# Nanobody mutations against a GIY-YIG nuclease family protein

The nanobody covers a small patch on a GIY-YIG nuclease family protein from Elizabethkingia anophelis. The patch joins a loop near the start of the target chain to a helix end and its following turn, offering leucine side chains, a glutamate and backbone polar groups. All structures and effects on binding here are computational calls drawn from predicted interfaces, with nothing measured.

Target sequence: MIKESTHYVYLLKCPLTNVVKYVGVSMNPKVRYRAHLNGFDNKAKCEWIKSLKSEGLLPVMEIVESCDKRVEVGAIENKYIELYRETIFNSNRKNNFSPEYHFNYVHKNK

Starting nanobody: QVQLQESGGGLVQAGGSLRLSCAASGNTLSSKTNGWYRQAPGKEREFVAAITRRDRTHYADSVKGRFTISRDNAKNTVYLQMNSLKPEDTAVYYCASDPRKYWGQGTQVTVSS

Predicted structure:
Amino acid sequence: MIKESTHYVYLLKCPLTNVVKYVGVSMNPKVRYRAHLNGFDNKAKCEWIKSLKSEGLLPVMEIVESCDKRVEVGAIENKYIELYRETIFNSNRKNNFSPEYHFNYVHKNK
Amino acid sequence: QVQLQESGGGLVQAGGSLRLSCAASGNTLSSKTNGWYRQAPGKEREFVAAITRRDRTHYADSVKGRFTISRDNAKNTVYLQMNSLKPEDTAVYYCASDPRKYWGQGTQVTVSS
């Protein structure tokens, strides 16, 4: 019997404040963490990590949820992106300029 | 064995000032990032201020302009100067090092209106 691989939803947090700065998904969080330390894939995130390293600090990774069903992991990731959207560096293509996102945000504040 | 000891807490009227001290033994604070955190009753411990080994300082927005973190390397001591105190600043204040690996026991600060 072959099981689907586990997908982990994780946070990168400021080591000083514990504020959440990035939401990610990976089947191998340890490998992904090392890639973040050396990556170039998000300018604001990379500049933040560079500033931490220049002060002898590293981001803190926390795994918040796991899922064995690949088709469900995107919804879980989006839940955490929405929860932390005021402080994170993520590109929110669906969240920032999506009509669905804007409509839902306005109605939730009633 | 790293030990951190806070002092300087107490009761003060709103608008007043206090200076907290954190003396360390078992490590050299100048080689670490050191910080102050606080916890009010029924709330989570929150970041207040930090000073890095390169003397770069960071502050929570709620205290910026009122609080100043500093370090005396000869005394292996970190300070928090707290000015223009408000009742909302009432909490137990904790010293931390590396940056959140070692913790003191805390000192109570109470700001009366």
């Amino acid at each position: 019997m072959i099981k689907e691989s586990t997908h982990y939803v994780y946070l990168l947090k400021c080591p000083l404040t514990n504020v959440v700065k990035y939401v990610g998904v990976s089947m191998n969080p340890k490998v992904r963490y090392r890639a973040h330390l050396n990556g170039f894939d998000n300018k604001a995130k990379c500049e933040w990590i560079k500033s931490l390293k220049s002060e002898g600090l590293l981001p803190v990774m926390e795994i918040v949820e796991s899922c064995d069903k690949r088709v469900e992991v995107g919804a879980i990731e989006n839940k955490y992106i929405e929860l932390y959207r005021e402080t994170i560096f993520n590109s929110n293509r669906k969240n920032n300029f999506s009509p669905e996102y804007h409509f839902n945000y306005v109605h939730k504040n009633k | 064995q790293v030990q951190l000891q806070e002092s300087g807490g107490g009761l003060v009227q709103a608008g007043g000032s206090l200076r907290l001290s954190c003396a360390a033994s078992g490590n050299t604070l100048s080689s670490k990032t050191n910080g102050w955190y606080r916890q009010a009753p029924g709330k989570e411990r929150e970041f207040v201020a930090a000073i890095t080994r390169r003397d770069r300082t960071h502050y929570a927005d709620s205290v910026k302009g009122r609080f100043t973190i500093s370090r005396d390397n000869a005394k292996n001591t970190v300070y928090l100067q707290m000015n223009s105190l408000k009742p909302e600043d009432t909490a137990v204040y904790y010293c931390a090092s590396d940056p959140r690996k070692y913790w003191g026991q805390g000192t109570q600060v109470t700001v009366s209106s």

Numbering is sequential along each chain and follows no antibody scheme. Each candidate is built on, and compared with, the working design, meaning the best so far.

## Candidate 1: position 99

The mutation is proline 99 to phenylalanine in CDR3, where the proline rests against target Leu16 and Leu57. Computed binding goes down sharply, and no reliable pose emerges. An aromatic ring may be too bulky beside these leucines, or the loop may miss proline's rigidity.

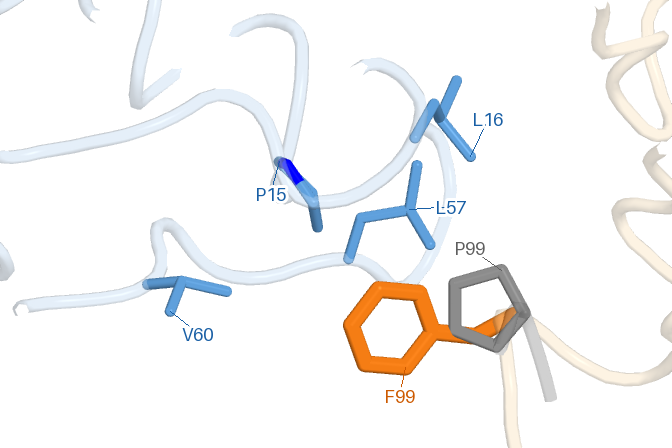
Proline 99 to phenylalanine near target Pro15, Leu16 and Leu57, with the old side chain gray, the new one orange and target residues blue. These views use one predicted model apiece and draw its polar contacts as dashes; the description keeps to bonds found in a majority of the models.

## Candidate 2: positions 53, 56 and 100

This candidate changes arginine 53 to histidine, arginine 56 to lysine and arginine 100 to glutamate. Binder Arg53 grazes target Glu55 and Gly56, Arg56 forms a salt bridge with Glu55, and Arg100 lies against target Asn18. Predicted affinity decreases greatly. The pose is too uncertain to read, and no single mutation can be blamed.

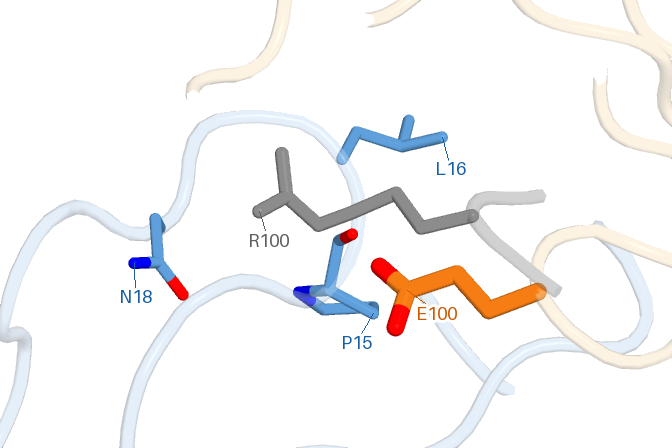
Arginine 100 to glutamate, with target Pro15, Leu16 and Asn18.

## Candidate 3: position 53

The mutation is arginine 53 to isoleucine in CDR2, replacing a side chain that only brushes target Glu55 and Gly56. The candidate outperforms in silico and becomes the working design. Ile53 settles against Gly56. A compact nonpolar group probably fits this glycine's exposed backbone better than a long, flexible, charged one.

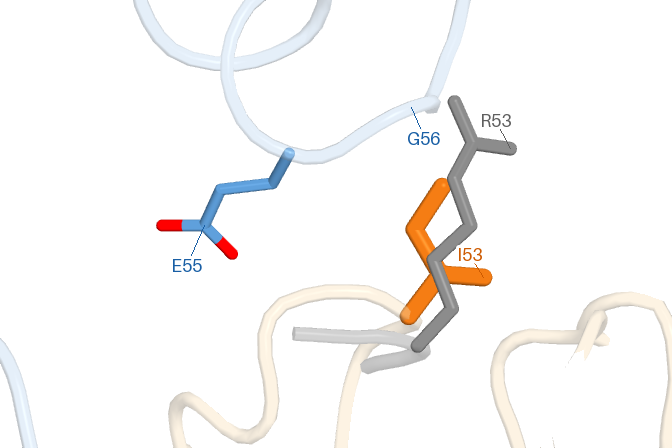
Arginine 53 to isoleucine near target Glu55 and Gly56, with the old binder laid onto the new pose.

## Candidate 4: position 33

In CDR1, the change is threonine 33 to asparagine, at a residue touching target Leu57. Computed binding goes down. Asn33 keeps that contact and hydrogen bonds to the target Gly56 backbone, while binder Ile53 reaches target Glu55. These added contacts leave the decline unexplained.

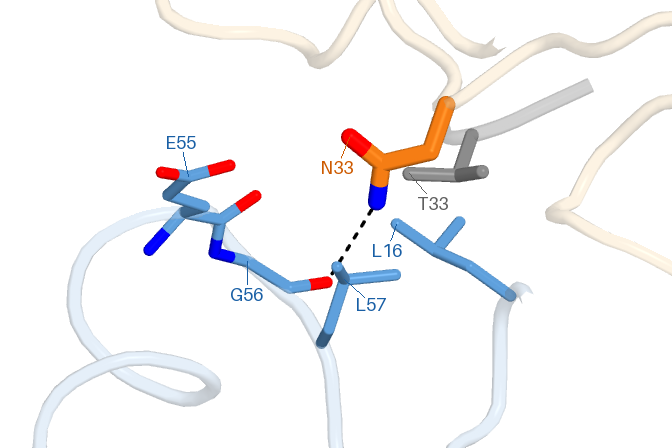
Threonine 33 to asparagine, with target Leu16, Glu55, Gly56 and Leu57.

## Candidate 5: position 100

The mutation is arginine 100 to glycine, removing a CDR3 side chain that lies against target Asn18. Predicted affinity decreases. Gly100 makes no lasting contact, and binder Tyr37, Ile53 and Arg54 lose their packing against target Leu16, Gly56 and Glu55, respectively. A side chain here may help steady the whole interface.

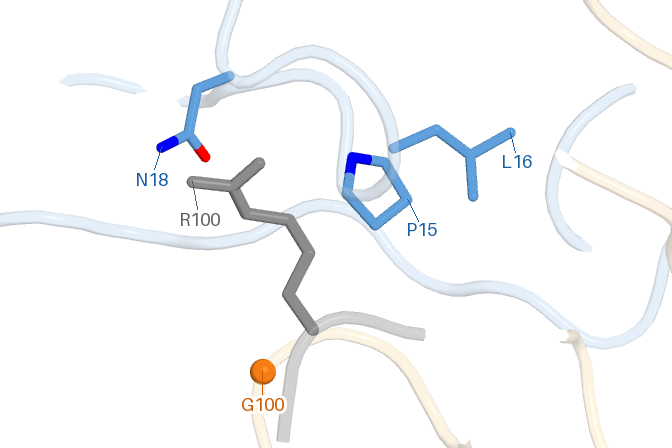
Arginine 100 to glycine beside target Pro15, Leu16 and Asn18.

## Candidate 6: positions 33, 57 and 99

The mutations are threonine 33 to serine, threonine 57 to phenylalanine and proline 99 to lysine. Binder Thr33 touches target Leu57, binder Thr57 has no regular partner, and Pro99 meets target Pro15 and Leu16. The candidate underperforms in silico. In a shifted pose, Ser33 only skims the two leucines, Phe57 stays unengaged, and Lys99 touches Pro15 and Leu57. Looser leucine packing may contribute, though the mutations cannot be separated.

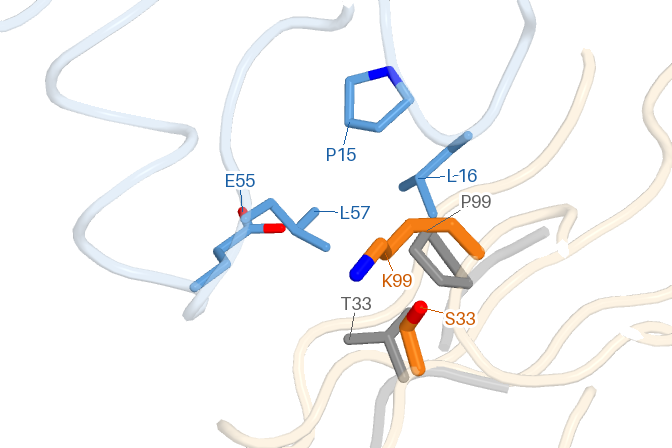
Proline 99 to lysine and threonine 33 to serine, with target Pro15, Leu16, Glu55 and Leu57.

## Candidate 7: positions 33, 53 and 98

This candidate combines threonine 33 to valine, isoleucine 53 to arginine and aspartate 98 to asparagine. Binder Thr33 and Ile53 touch target Leu57 and Gly56, respectively, while Asp98 has no consistent contact. Computed binding is essentially unchanged, so the working design stays. Val33, shaped like threonine, keeps Leu57, Arg53 leans on target Glu55, and Asn98 remains unengaged. Binder Thr52 gains a hydrogen bond to Glu55 as Arg54 loses its packing there, so gains and losses may cancel.

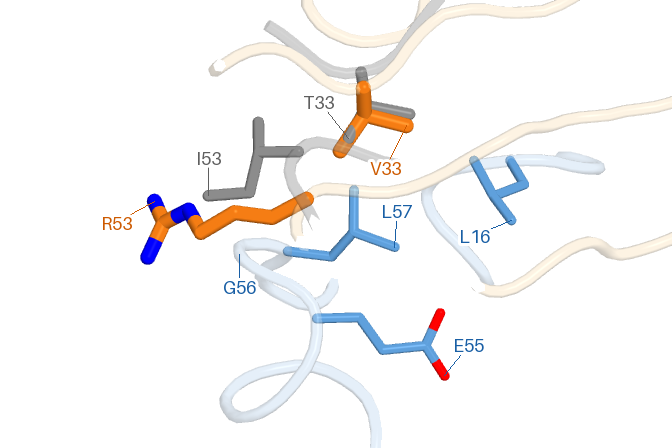
Isoleucine 53 to arginine and threonine 33 to valine, with target Leu16, Glu55, Gly56 and Leu57.

## Candidate 8: position 57

The mutation is threonine 57 to tyrosine, at a CDR2 site with no persistent target contact. Predicted affinity stays about level, and the mutation is not kept. The tyrosine also finds no steady partner, which probably explains the indifference. Binder Arg54 loses a hydrogen bond to the target Ser54 backbone at little apparent cost.

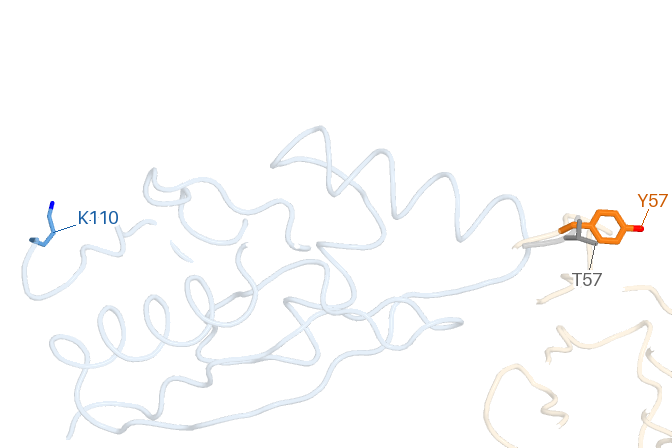
Threonine 57 to tyrosine, with target Lys110.

## Candidate 9: positions 50, 56 and 99

The mutations are alanine 50 to glutamate, arginine 56 to tryptophan and proline 99 to glycine. Binder Ala50 and Pro99 both touch target Leu16, Pro99 also meets Pro15, and Arg56 lies along target Glu55. Computed binding goes down steeply, leaving no trustworthy pose. A charge beside Leu16, a lost cation beside Glu55 and a floppier CDR3 are all plausible causes.

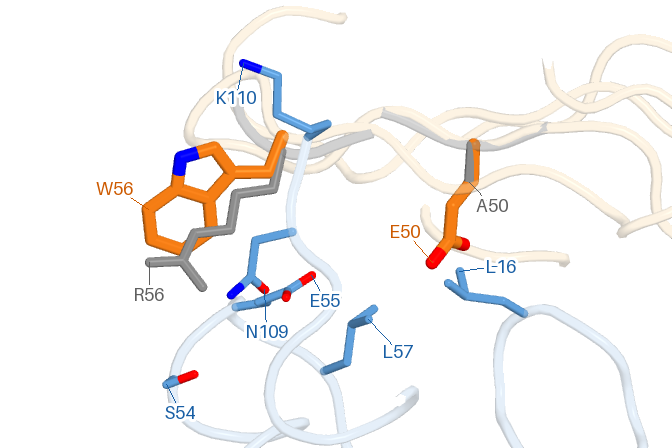
Arginine 56 to tryptophan and alanine 50 to glutamate near target Leu16, Glu55 and Leu57, with the variant laid onto the earlier design's pose.

## Candidate 10: position 99

Proline 99 to phenylalanine is now tested with binder Ile53 present and the proline against target Pro15 and Leu16. The candidate underperforms badly in silico and yields no dependable pose. The same result in two backgrounds suggests that the ring suits this site poorly.

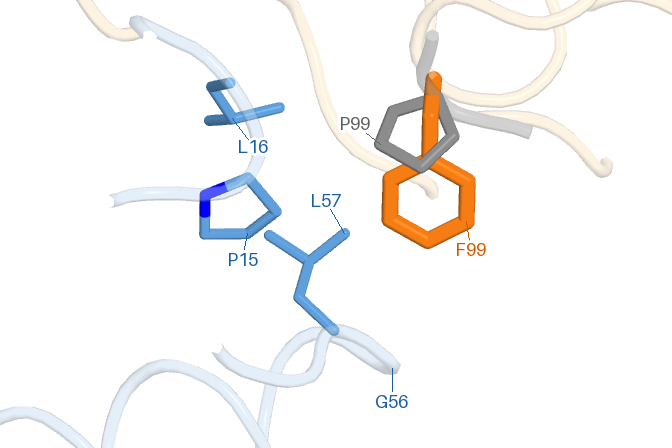
Proline 99 to phenylalanine, with target Pro15, Leu16, Gly56 and Leu57.

## Candidate 11: position 58

The mutation is histidine 58 to asparagine in CDR2. The histidine touches target Leu16 and Glu55 and hydrogen bonds to the latter. Predicted affinity decreases. Asn58 only brushes Leu16. Binder Thr52 gains a hydrogen bond to Glu55, and Ile53 moves from target Gly56 to Glu55. Histidine's ring probably spans the target's two segments in a way the smaller amide cannot.

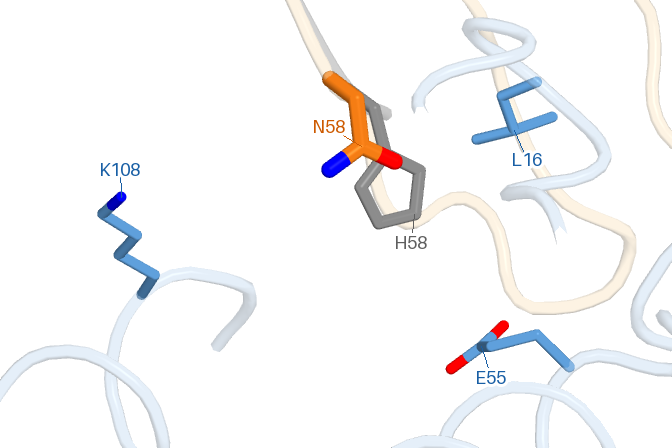
Histidine 58 to asparagine, with target Leu16, Glu55 and Lys108.

## Candidate 12: positions 50, 53 and 58

This candidate changes alanine 50 to methionine, isoleucine 53 to valine and histidine 58 to glycine. The original residues touch target Leu16, Gly56, and both Leu16 and Glu55, respectively. Computed binding goes down heavily. The nanobody repositions: Met50 keeps Leu16 and joins binder Phe47 against target Tyr101, Val53 grazes Glu55, and Gly58 loses contact. Binder Arg100 also leaves target Asn18. Crowding at 50 and the missing histidine may both contribute.

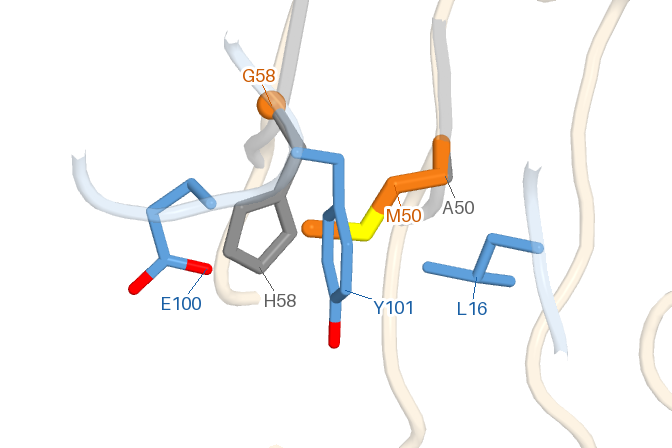
Alanine 50 to methionine and histidine 58 to glycine near target Leu16, Glu100 and Tyr101, with the old binder laid onto the new pose.

## Candidate 13: position 33

The mutation is threonine 33 to histidine, at the binder residue resting on target Leu57. The candidate performs comparably in silico and is not retained. His33 keeps Leu57, packs against target Gly56 and hydrogen bonds to its backbone. Binder Thr52 gains a hydrogen bond to target Glu55, but Ile53 loses Gly56, suggesting an even trade.

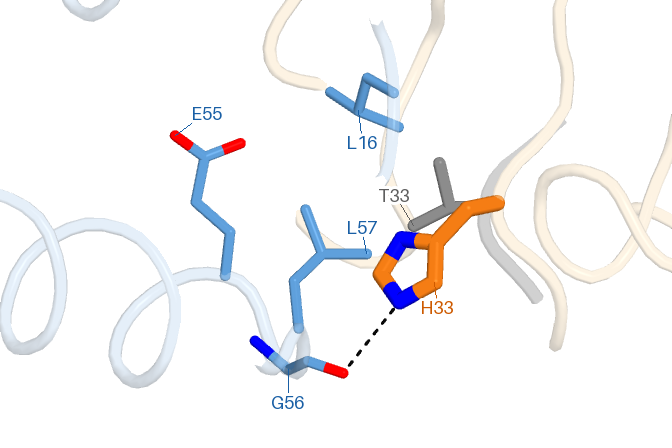
Threonine 33 to histidine beside target Leu16, Glu55, Gly56 and Leu57.

## Candidate 14: positions 54, 57 and 100

The mutations are arginine 54 to isoleucine, threonine 57 to isoleucine and arginine 100 to glutamine. Binder Arg54 touches target Glu55 and hydrogen bonds to the target Ser54 backbone, Thr57 is unengaged, and Arg100 rests on target Asn18. Predicted affinity increases, and all three enter the working design.

Binder Ile54 keeps the Glu55 contact, and Ile57 has no steady partner. Gln100 hydrogen bonds to target Asn18 and the backbones of Pro15 and Leu16. An amide both donates and accepts hydrogen bonds, which plausibly suits this loop, but its share of the gain is not isolated.

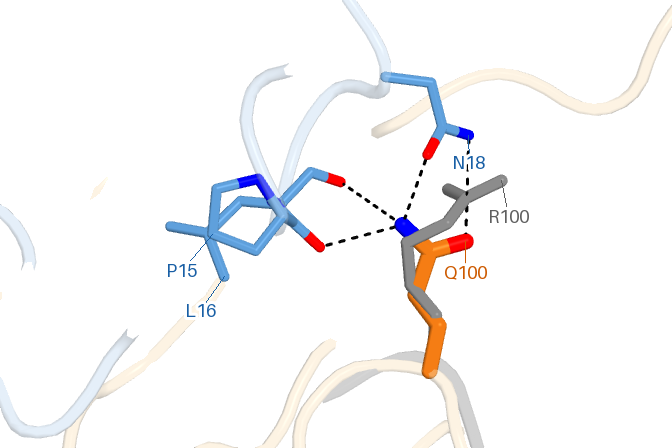
Arginine 100 to glutamine, with target Pro15, Leu16 and Asn18.

## Candidate 15: position 33

Threonine 33 to asparagine is tested in the new working design, where the threonine still meets target Leu57. Computed binding goes down. Asn33 retains Leu57 and hydrogen bonds to the backbones of target Glu55 and Gly56. These bonds may not repay the cost of stripping water from the amide, though the contacts themselves reveal no defect.

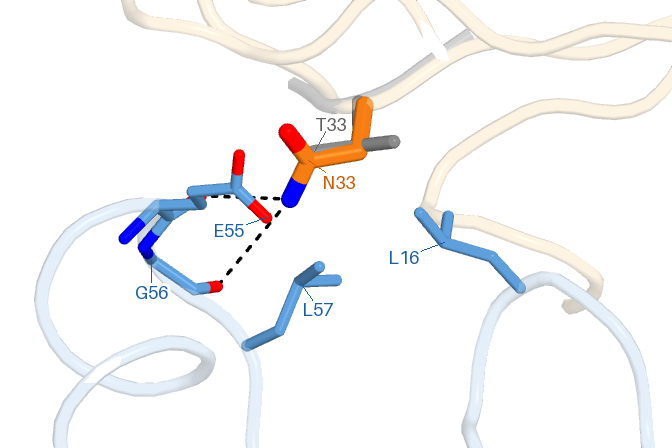
Threonine 33 to asparagine near target Leu16, Glu55, Gly56 and Leu57.

## Candidate 16: position 100

The mutation is glutamine 100 to glycine, at the residue hydrogen bonded to target Pro15, Leu16 and Asn18. Predicted affinity decreases dramatically. Those bonds vanish, and binder Pro99 loses target Pro15 and Leu57. The glutamine appears to anchor CDR3 and hold its neighbor in place, although glycine's flexibility could add to the loss.

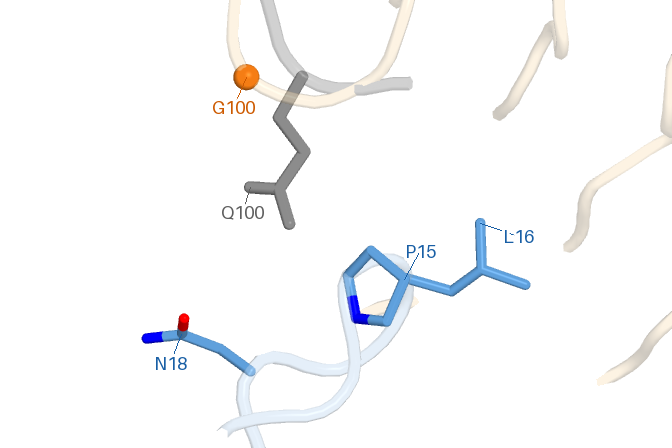
Glutamine 100 to glycine, with target Pro15, Leu16 and Asn18.

## Candidate 17: position 33

The change is threonine 33 to tryptophan, at the CDR1 contact with target Leu57. The candidate underperforms in silico by a wide margin. Trp33 touches both target Leu16 and Leu57, so lost packing at this position is not the explanation. The site tolerates histidine, but a double ring may exceed the available room.

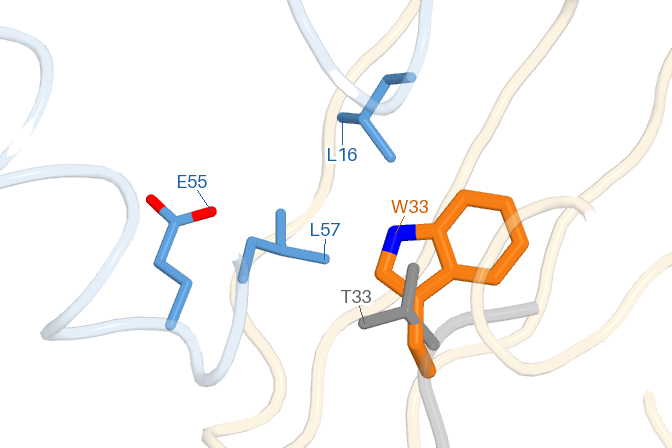
Threonine 33 to tryptophan, with target Leu16, Glu55 and Leu57.

## Candidate 18: positions 33, 50 and 53

The mutations are threonine 33 to arginine, alanine 50 to arginine and isoleucine 53 to histidine. The original residues touch target Leu57, Leu16, and both Glu55 and Gly56, respectively. Computed binding goes down drastically, with no credible pose. Long cations beside the target's leucines are a likely liability, but individual effects are unresolved.

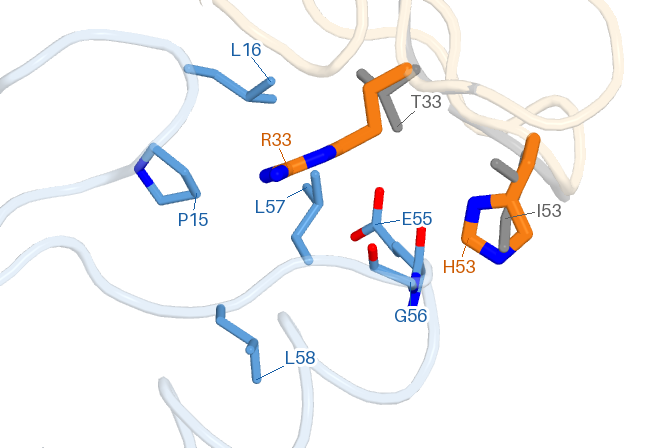
Isoleucine 53 to histidine and threonine 33 to arginine near target Leu16, Glu55, Gly56 and Leu57, with the variant laid onto the earlier design's pose.

## Candidate 19: positions 54, 56 and 99

This candidate combines isoleucine 54 to arginine, arginine 56 to lysine and proline 99 to valine. Binder Ile54 touches target Glu55, Arg56 forms a salt bridge with it, and Pro99 meets target Pro15, Leu16 and Leu57. Predicted affinity holds roughly steady, and the working design stands. Binder Arg54 still touches Glu55 and Lys56 preserves the salt bridge, while Val99 keeps only Pro15. Either cation seems workable at 56, and a compact substitute appears tolerable at 99 in this combination.

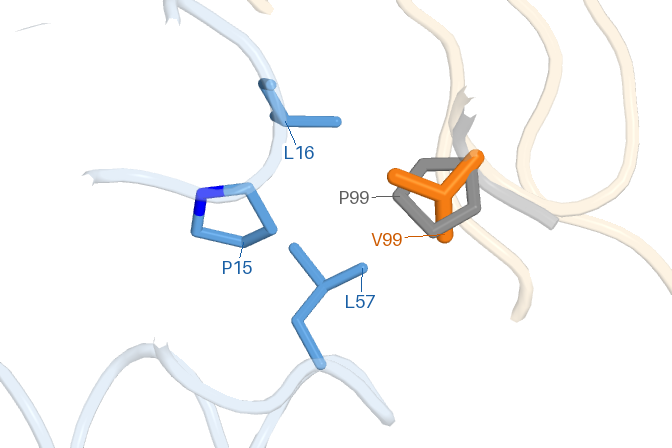
Proline 99 to valine, with target Pro15, Leu16 and Leu57.

## The resulting design

The best design is candidate 14, carrying arginine 53 to isoleucine, arginine 54 to isoleucine, threonine 57 to isoleucine and arginine 100 to glutamine. It far outperforms the starting nanobody in silico, and its interface is predicted with moderate confidence.

Final nanobody: QVQLQESGGGLVQAGGSLRLSCAASGNTLSSKTNGWYRQAPGKEREFVAAITIIDRIHYADSVKGRFTISRDNAKNTVYLQMNSLKPEDTAVYYCASDPQKYWGQGTQVTVSS

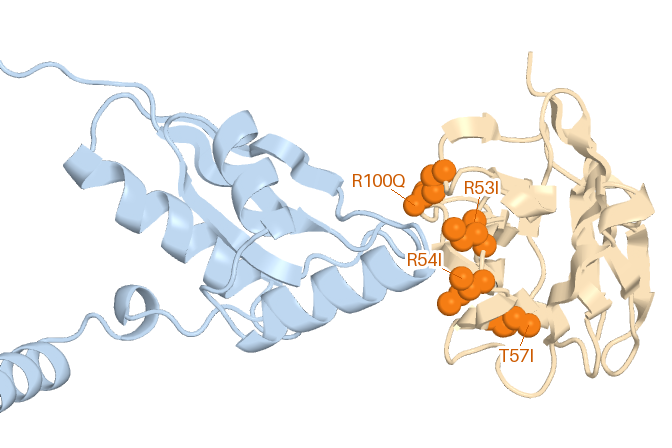
The whole final complex, with the target pale blue, the binder pale orange and side chains that differ from the start as orange spheres.

## What the predictions favor

The modelled interface centers on target Leu16, surrounded by binder Tyr37, Phe47, Ala50, His58 and Pro99. The framework residues Tyr37, which also hydrogen bonds to the Leu16 backbone, and Phe47 are never varied. The predictions favor a compact residue at 99 and a side chain at 100 that engages the target's Pro15 to Asn18 loop, as glutamine does. Alanine looks safest at 50, though larger residues appear only in combinations.

Around target Glu55 and Gly56, they favor isoleucine at binder position 53, a cation at 56 and histidine at 58. Binder positions 54 and 57 seem more permissive. Against target Leu57, threonine suits position 33, with histidine and possibly valine comparable.

The predictions argue against phenylalanine at 99, glycine at 100, asparagine at 58, and asparagine or tryptophan at 33. Extra hydrogen bonds or bulk do not by themselves raise computed binding on this patch.